A nanobody against a bacterial DUF1232 protein

The target, a bacterial DUF1232 domain-containing protein or one domain of it: MLMRISFDLSDNDLRHFNLIMREARSAAKKSAPEQIISATRDLLAKLENTKVPAFVEQRLELLQMMVAMVTDDEFKLPAPEVKRALHGLAYFVEPDDLIPDHIPGLGFLDDAIMIELVARDLQHELDAYRDFCQFRETRRTLGENDGREGWLDSRRRQLLERMRRRRKKKQRS

The starting nanobody, numbered sequentially like the target and not by an antibody scheme: DVQLQASGGGSVQAGGSLRLSCVASQNVYRFFSVGWYRQVPGSQRERVALIVADNPTYAGSVEGRFTISRDNAKNSIYLQMNNLKPEDSAVYYCRALDEQEYWGQGTQVTVSS

Co-folded model of the target and the binder:
């Protein structure tokens, strides 16, 4: 059974998140990829010791996967997809948006919503990466080390092509 | 339906080691993340270690002493605990996440001075 999380967003709420996304994209144009990744990792490290609701914790795990995907030296996510991911991750560079000065549990709602929206935008990339990780570890567990670079690269290319086909099917934003 | 069975707990003196095991009814790589949590009576359950996309992370209090791993051939998740301290005493739960969250039944770890 699939878990579904639903939010009722007013027009003001949608304007709020649209403004945040626009500002994140502007910040991403001025920040080096390494700065965005480093800031995101620092945030995750700070929140490691912070008590948050399970809903928020699960979204932080999605954020961890996004960082892993863009930095995986064997998956080698292509530059256009890295740029898409960094635009989403730039939201988390702003310290004020990510400092927990709100009521516990409520103060992370905006962050959790933003993580979910970014993950949905990157769903096909994340699906490909998850399948790549599963393939890589299955072959390692079976002791198949001969030609490792070759069969990882072959599988990587298959998954990235599938990702691009699936993204094209949606052609609308 | 996913089932997780935790084992390997016990009593040990400070400085000792234990290895926790968690057997899943499904392949452990189907899950988005897998990990270990612990709970002391009267406190909330806390994260100890996670694997997300083959990348392990640890709570600061256990970093350098604990190692999380998984084994696809055995459908298992492990927590190797070294240099154990009395404050590590707790019930340890394995956890897996896909679209839903799944928990093991827990295994007691007791570290005496």
């Amino acid at each position: 059974m699939l878990m579904r999380i639903s939010f009722d967003l007013s027009d003001n709420d949608l304007r709020h998140f649209n403004l945040i996304m626009r500002e994140a994209r502007s910040a991403a144009k001025k920040s080096a990829p390494e700065q965005i990744i480093s800031a995101t990792r620092d945030l995750l490290a700070k929140l490691e010791n912070t008590k948050v609701p399970a809903f928020v914790e699960q979204r932080l795990e999605l954020l961890q996967m996004m960082v892993a995907m863009v930095t995986d030296d064997e998956f080698k996510l292509p530059a256009p997809e890295v740029k898409r991911a960094l635009h989403g991750l730039a939201y988390f560079v702003e310290p004020d948006d990510l400092i927990p000065d709100h009521i516990p549990g409520l103060g992370f709602l905006d962050d959790a919503i933003m993580i979910e929206l970014v993950a949905r935008d990157l769903q096909h990339e994340l699906d490909a990466y998850r399948d790549f990780c599963q393939f890589r570890e299955t072959r390692r567990t079976l002791g198949e080390n001969d030609g490792r670079e070759g069969w990882l690269d072959s599988r990587r290319r298959q998954l990235l092509e599938r990702m691009r086909r699936r993204r094209k099917k949606k052609q609308r934003s | 339906d996913v089932q997780l069975q935790a084992s390997g707990g016990g009593s040990v003196q400070a400085g000792g080691s234990l290895r926790l095991s968690c057997v899943a009814s499904q392949n452990v790589y189907r899950f988005f993340s897998v990990g270990w949590y612990r709970q002391v009576p009267g406190s909330q359950r806390e994260r100890v270690a996670l694997i997300v996309a083959d990348n392990p992370t640890y709570a600061g209090s256990v970093e350098g002493r604990f190692t999380i791993s998984r084994d696809n051939a055995k459908n298992s998740i492990y927590l190797q605990m070294n240099n154990l301290k009395p404050e590590d005493s707790a019930v340890y739960y394995c956890r897996a996440l896909d679209e839903q969250e799944y928990w093991g039944q827990g295994t007691q770890v007791t570290v005496s001075s």

The site is largely helical and rich in glutamate. Target Glu61 meets nanobody Ser33, Arg95 and several nonpolar side chains, while target Glu57 pairs with nanobody Tyr37 and Arg47. Nearby, CDR1 and CDR2 cover target Met65 and reach the stretch from Tyr129 to Glu137. Every structure and every effect on binding described here is computed, not measured.

The first mutant has serine in place of Thr57, a CDR2 residue that only grazes target Gln64. Placed in the starting design, it leaves predicted binding about where it was. Serine makes no steady contact, and the lost methyl group probably contributes little. Threonine stays.

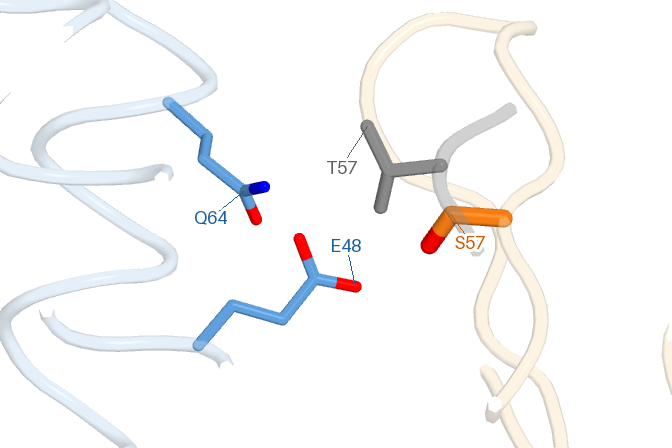
Serine in place of Thr57 near target Glu48 and Gln64, with the old side chain gray, the new one orange and target residues blue. Each close-up shows one of several predicted models, with close polar atoms joined by dashes; some don't hold up in repeat predictions, and the text doesn't count them.

The next edit puts proline in place of Phe32, whose ring lies against target Glu61, Leu62 and Met65. It hurts predicted binding badly. No reliable binding geometry emerges, plausibly because proline both removes a broad nonpolar surface and constrains the CDR1 backbone.

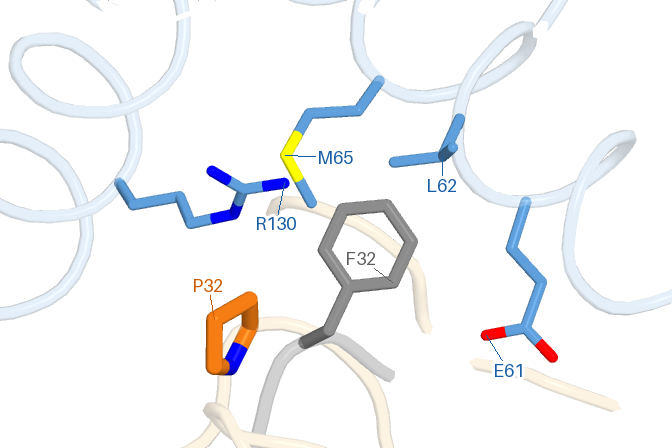
Proline in place of Phe32, with target Glu61, Leu62, Met65 and Arg130.

Val52 in CDR2 rests on target Gln64 and Met65. When serine takes its place, predicted binding weakens. The mutant cannot be placed on the target with confidence; a small hydroxyl side chain is probably a poor partner for methionine.

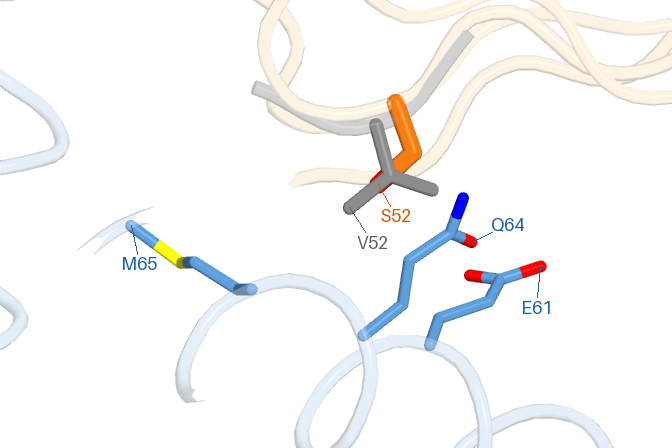
Serine in place of Val52, with target Glu61, Gln64 and Met65.

Arg95 in CDR3 forms a salt bridge with target Glu61. Leucine in its place shifts predicted binding sharply for the worse. The arrangement of the complex becomes uncertain, which suggests that this acidic surface needs the positive charge that leucine cannot supply.

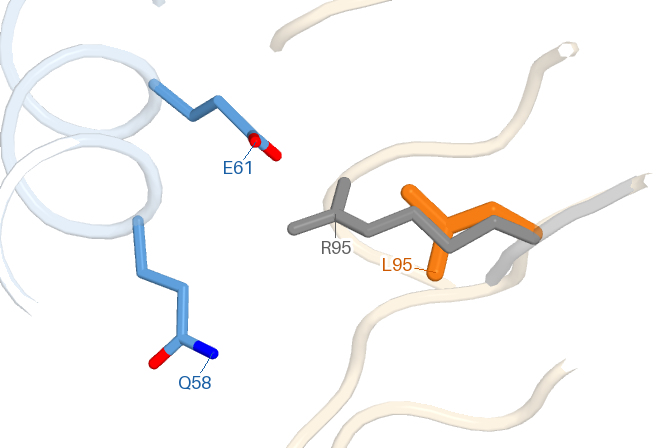
Leucine in place of Arg95, laid onto the earlier design's pose, with target Gln58 and Glu61.

Another mutant carries tryptophan in place of Asn55, a CDR2 residue that brushes target Ala68 and Tyr129. The edit does great harm to predicted binding. No dependable pose is found. Light contact need not mean spare room, and the indole may simply be too large.

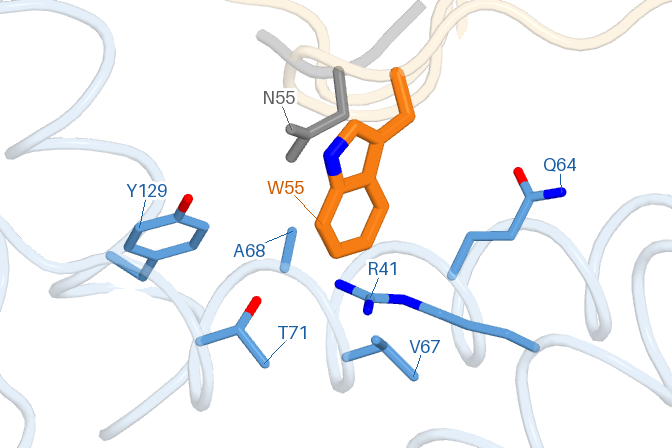
Tryptophan in place of Asn55, with target residues including Gln64, Ala68 and Tyr129.

Leu97 in CDR3 lies against target Gln58 and Glu61. With histidine in its place, modelled binding is weakened. The docking is uncertain, but a flat, polar ring may fit the methylene groups of those side chains less well than leucine does.

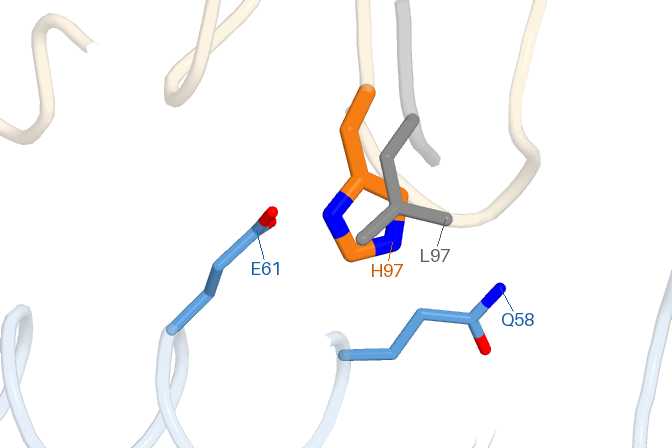
Histidine in place of Leu97, with target Gln58 and Glu61.

Leucine in place of Val52, the residue over target Gln64 and Met65, shifts predicted binding unfavorably. The complex has no well-defined pose. Since leucine is nonpolar too, shape is the likely problem: it is longer than valine and branches farther from the backbone.

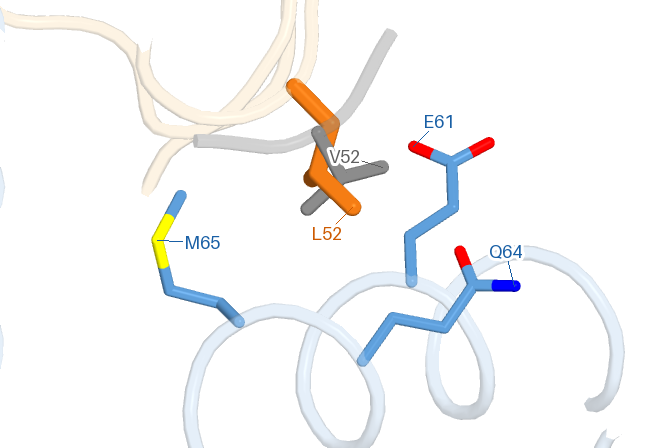
Leucine in place of Val52, with target Glu61, Gln64 and Met65.

Leu50 in CDR2 presses against target Glu61. Aspartate in its place proves very damaging to predicted binding. No trustworthy complex results, as might be expected when a carboxylate replaces a neutral group beside another carboxylate.

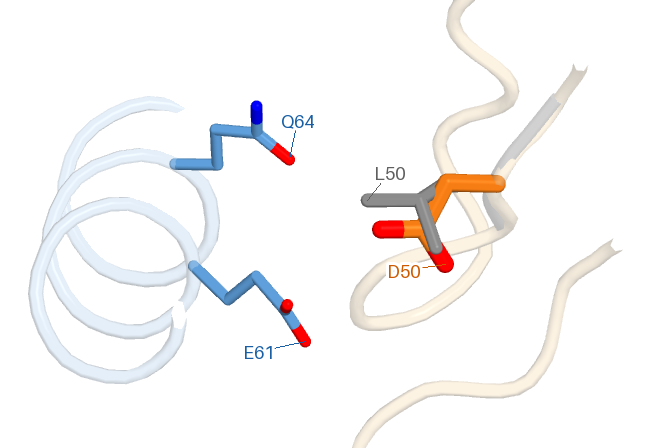
Aspartate in place of Leu50, laid onto the earlier design's pose, with target Glu61 and Gln64.

When glutamine is introduced in place of Leu97, the neighbor of target Gln58 and Glu61, predicted binding is greatly weakened. The nanobody finds no convincing position. Glutamine could offer hydrogen bonds, but like histidine it seems a poor substitute for compact nonpolar packing.

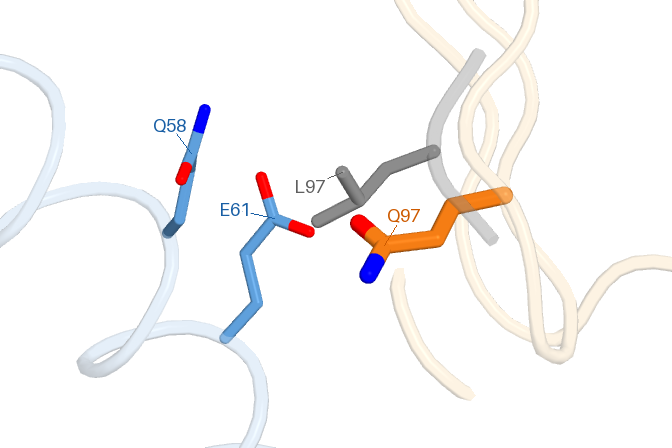
Glutamine in place of Leu97, with target Gln58 and Glu61.

Asp54 in CDR2 touches target Cys133 and forms a salt bridge with Arg136, close to the like charge of Glu137. Glutamate in its place shifts predicted binding favorably, and this mutant becomes the working design. Glu54 keeps all three relationships and also approaches the negative charge of target Asp72. Nanobody Val52 gains contact with target Glu61, while nanobody Ala53 loses its packing on target Tyr129. The contacts do not clearly explain the gain, though a longer side chain may reach the arginine more comfortably.

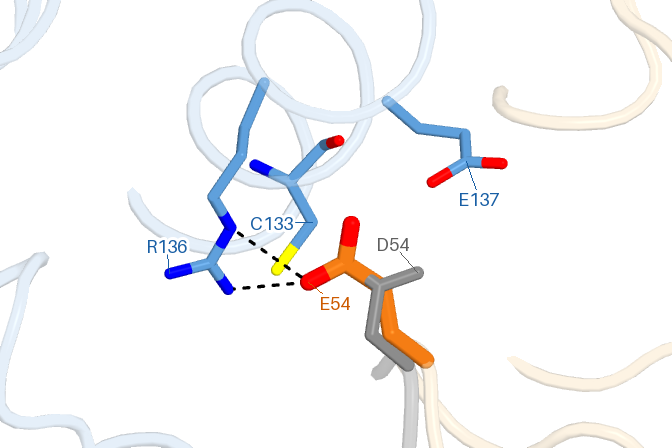
Glutamate in place of Asp54, with target Cys133, Arg136 and Glu137.

The next mutant has isoleucine in place of Val52, which now touches target Glu61, Gln64 and Met65. This neither helps nor hurts predicted binding appreciably, and valine is retained. Isoleucine meets the same residues. Set beside serine and leucine, it suggests that the position prefers a nonpolar side chain branched at the beta carbon.

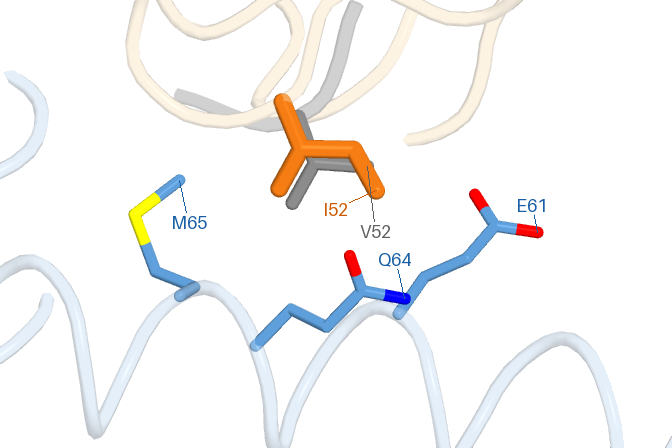
Isoleucine in place of Val52, with target Glu61, Gln64 and Met65.

When tyrosine enters the working design in place of Leu97, against target Gln58 and Glu61, predicted binding falls steeply. Tyrosine still touches Gln58, but both it and nanobody Phe32 are off target Glu61. The large ring apparently disturbs the packing around that glutamate. All three replacements at this position are more polar than leucine and differently shaped.

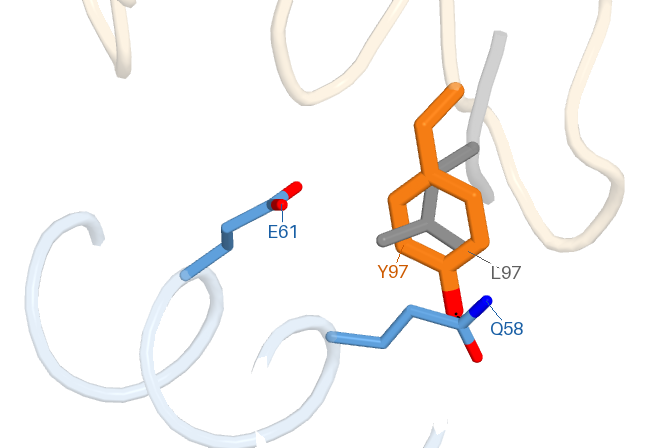
Tyrosine in place of Leu97, with target Gln58 and Glu61.

Arg30 in CDR1 makes only glancing contact with target Arg130. Glutamine in its place moves predicted binding in the unfavorable direction. Gln30 makes a backbone hydrogen bond to target Arg130 and another hydrogen bond to Gln134, but nanobody Phe32 slips off target Glu61, and nanobody Glu54 off target Cys133. The new bonds seem not to repay the lost packing, so arginine stays.

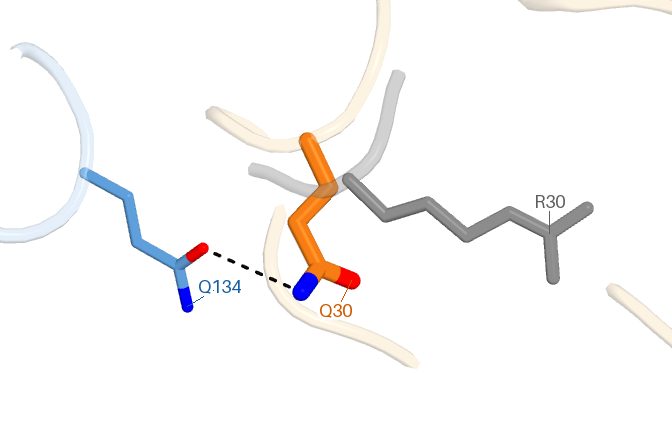
Glutamine in place of Arg30, with target Gln134.

A further edit puts isoleucine in place of Ala53, a CDR2 residue that scarcely reaches target Met65, Ala68 and Tyr129. It helps predicted binding and joins Glu54 in the working design. Ile53 packs against target Met65, Tyr129 and Cys133, and nanobody Arg30 gains a backbone hydrogen bond to target Arg130. The larger side chain probably fills a hydrophobic hollow that alanine leaves mostly empty.

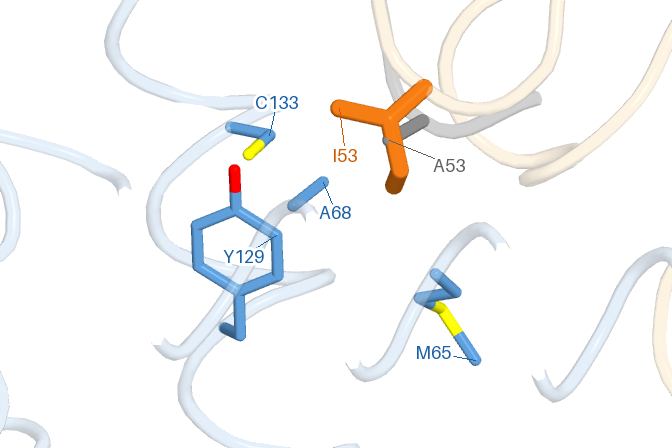
Isoleucine in place of Ala53, with target Met65, Ala68, Tyr129 and Cys133.

When tyrosine is introduced in place of Leu50, which lies on target Glu61, predicted binding improves, and the edit is carried forward. Tyr50 packs against target Glu48 and Glu61 and hydrogen-bonds to Glu48 and Gln64. Nanobody Arg47 trades a hydrogen bond to the backbone of target Glu48 for a salt bridge with that residue and settles against target Glu57, while nanobody Ser33 adds packing on target Glu61. Tyrosine likely suits this spot because it combines a packing surface with a neutral hydrogen-bond donor, where aspartate brings a repelling charge.

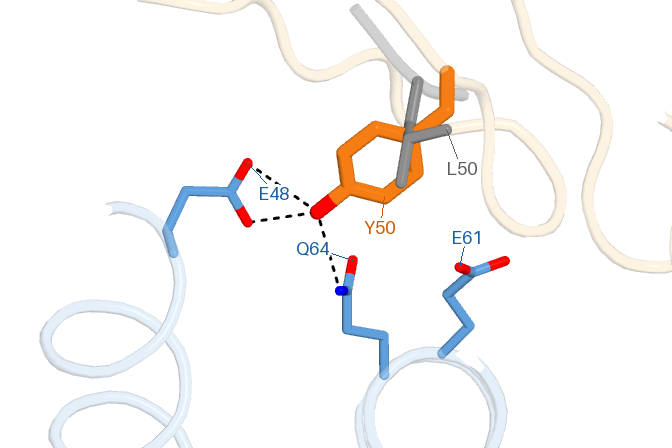
Tyrosine in place of Leu50, with target Glu48, Glu61 and Gln64.

Valine in place of the new Tyr50, which spans target Glu48, Glu61 and Gln64, shifts predicted binding unfavorably. Val50 hardly reaches Glu61. Nanobody Ser33 and Arg47 lose their added packing, and Arg30 its backbone hydrogen bond. Reach and a hydroxyl group both appear useful here, and tyrosine remains.

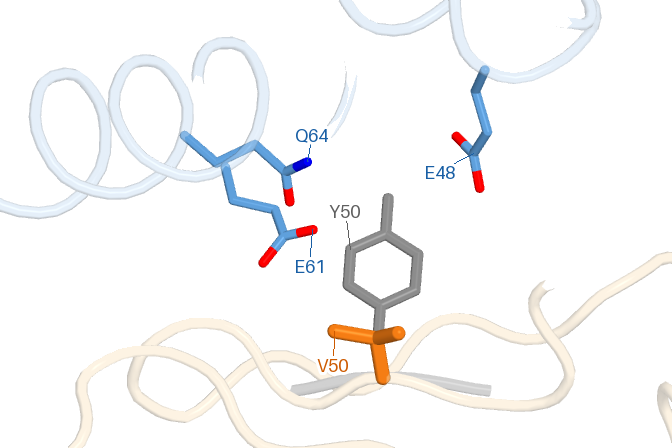
Valine in place of Tyr50, with target Glu48, Glu61 and Gln64.

Ser33 in CDR1 both touches target Glu61 and hydrogen-bonds to it. Glycine in its place hurts predicted binding. Gly33 makes little contact, nanobody Arg95 loses a salt bridge with target Glu57, and nanobody Arg30 loses its backbone bond to target Arg130. The small hydroxyl probably helps hold the surrounding interface in register.

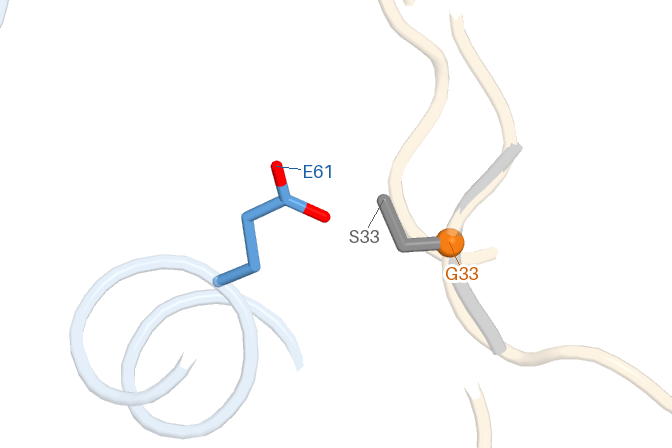
Glycine in place of Ser33, with target Glu61.

When asparagine is introduced in place of Ser33, the hydrogen-bond partner of target Glu61, predicted binding is severely weakened. No pose can be assigned with confidence. Asparagine can also donate a hydrogen bond, so together with glycine it points to a need for a donor of just serine's size.

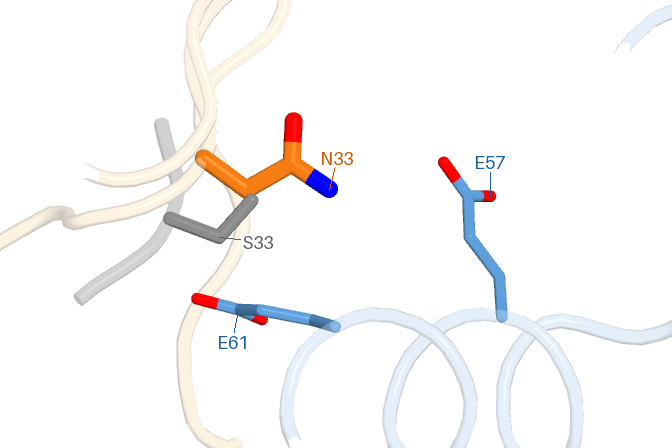
Asparagine in place of Ser33, with target Glu57 and Glu61.

The best design overall carries tyrosine in place of Leu50, isoleucine in place of Ala53 and glutamate in place of Asp54, all in CDR2. It is predicted to bind far better than the starting nanobody, with a confidently modelled interface.

Its sequence: DVQLQASGGGSVQAGGSLRLSCVASQNVYRFFSVGWYRQVPGSQRERVAYIVIENPTYAGSVEGRFTISRDNAKNSIYLQMNNLKPEDSAVYYCRALDEQEYWGQGTQVTVSS

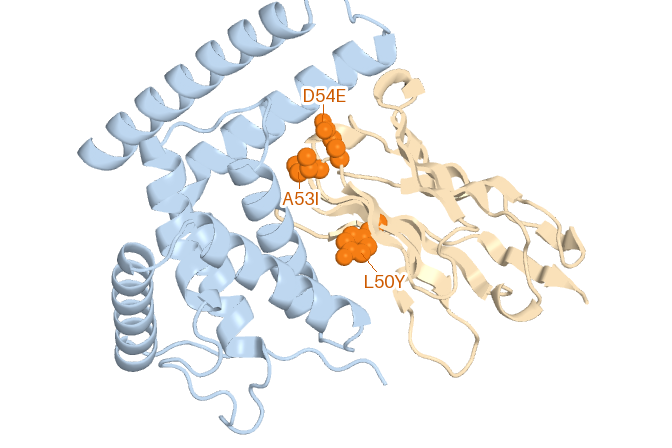
The whole final complex, with the target pale blue, the nanobody pale orange and the side chains that differ from the start as orange spheres.

The predictions favor a binder that surrounds target Glu61 and its acidic neighbors, Glu48 and Glu57, with positive charges and neutral donors. On the nanobody this means arginine at 95, serine at 33 and tyrosine at 50, with leucine at 97 packing alongside. Tyr37 and Arg47 also contribute contacts, though neither is varied. Around target Met65 the preference is for well-fitted nonpolar groups: phenylalanine at 32, valine or isoleucine at 52, and isoleucine at 53. Glutamate is favored over aspartate at 54, opposite target Arg136, and arginine over glutamine at 30, while position 57 accepts threonine or serine.

The same predictions argue against an acid or a short side chain at 50, loss of the charge at 95, proline at 32, and polar or aromatic replacements at 97. They also disfavor serine or leucine at 52, tryptophan at 55, and shrinking or enlarging Ser33. Added bulk is favored where it finds a complementary surface without displacing the contacts around target Glu61.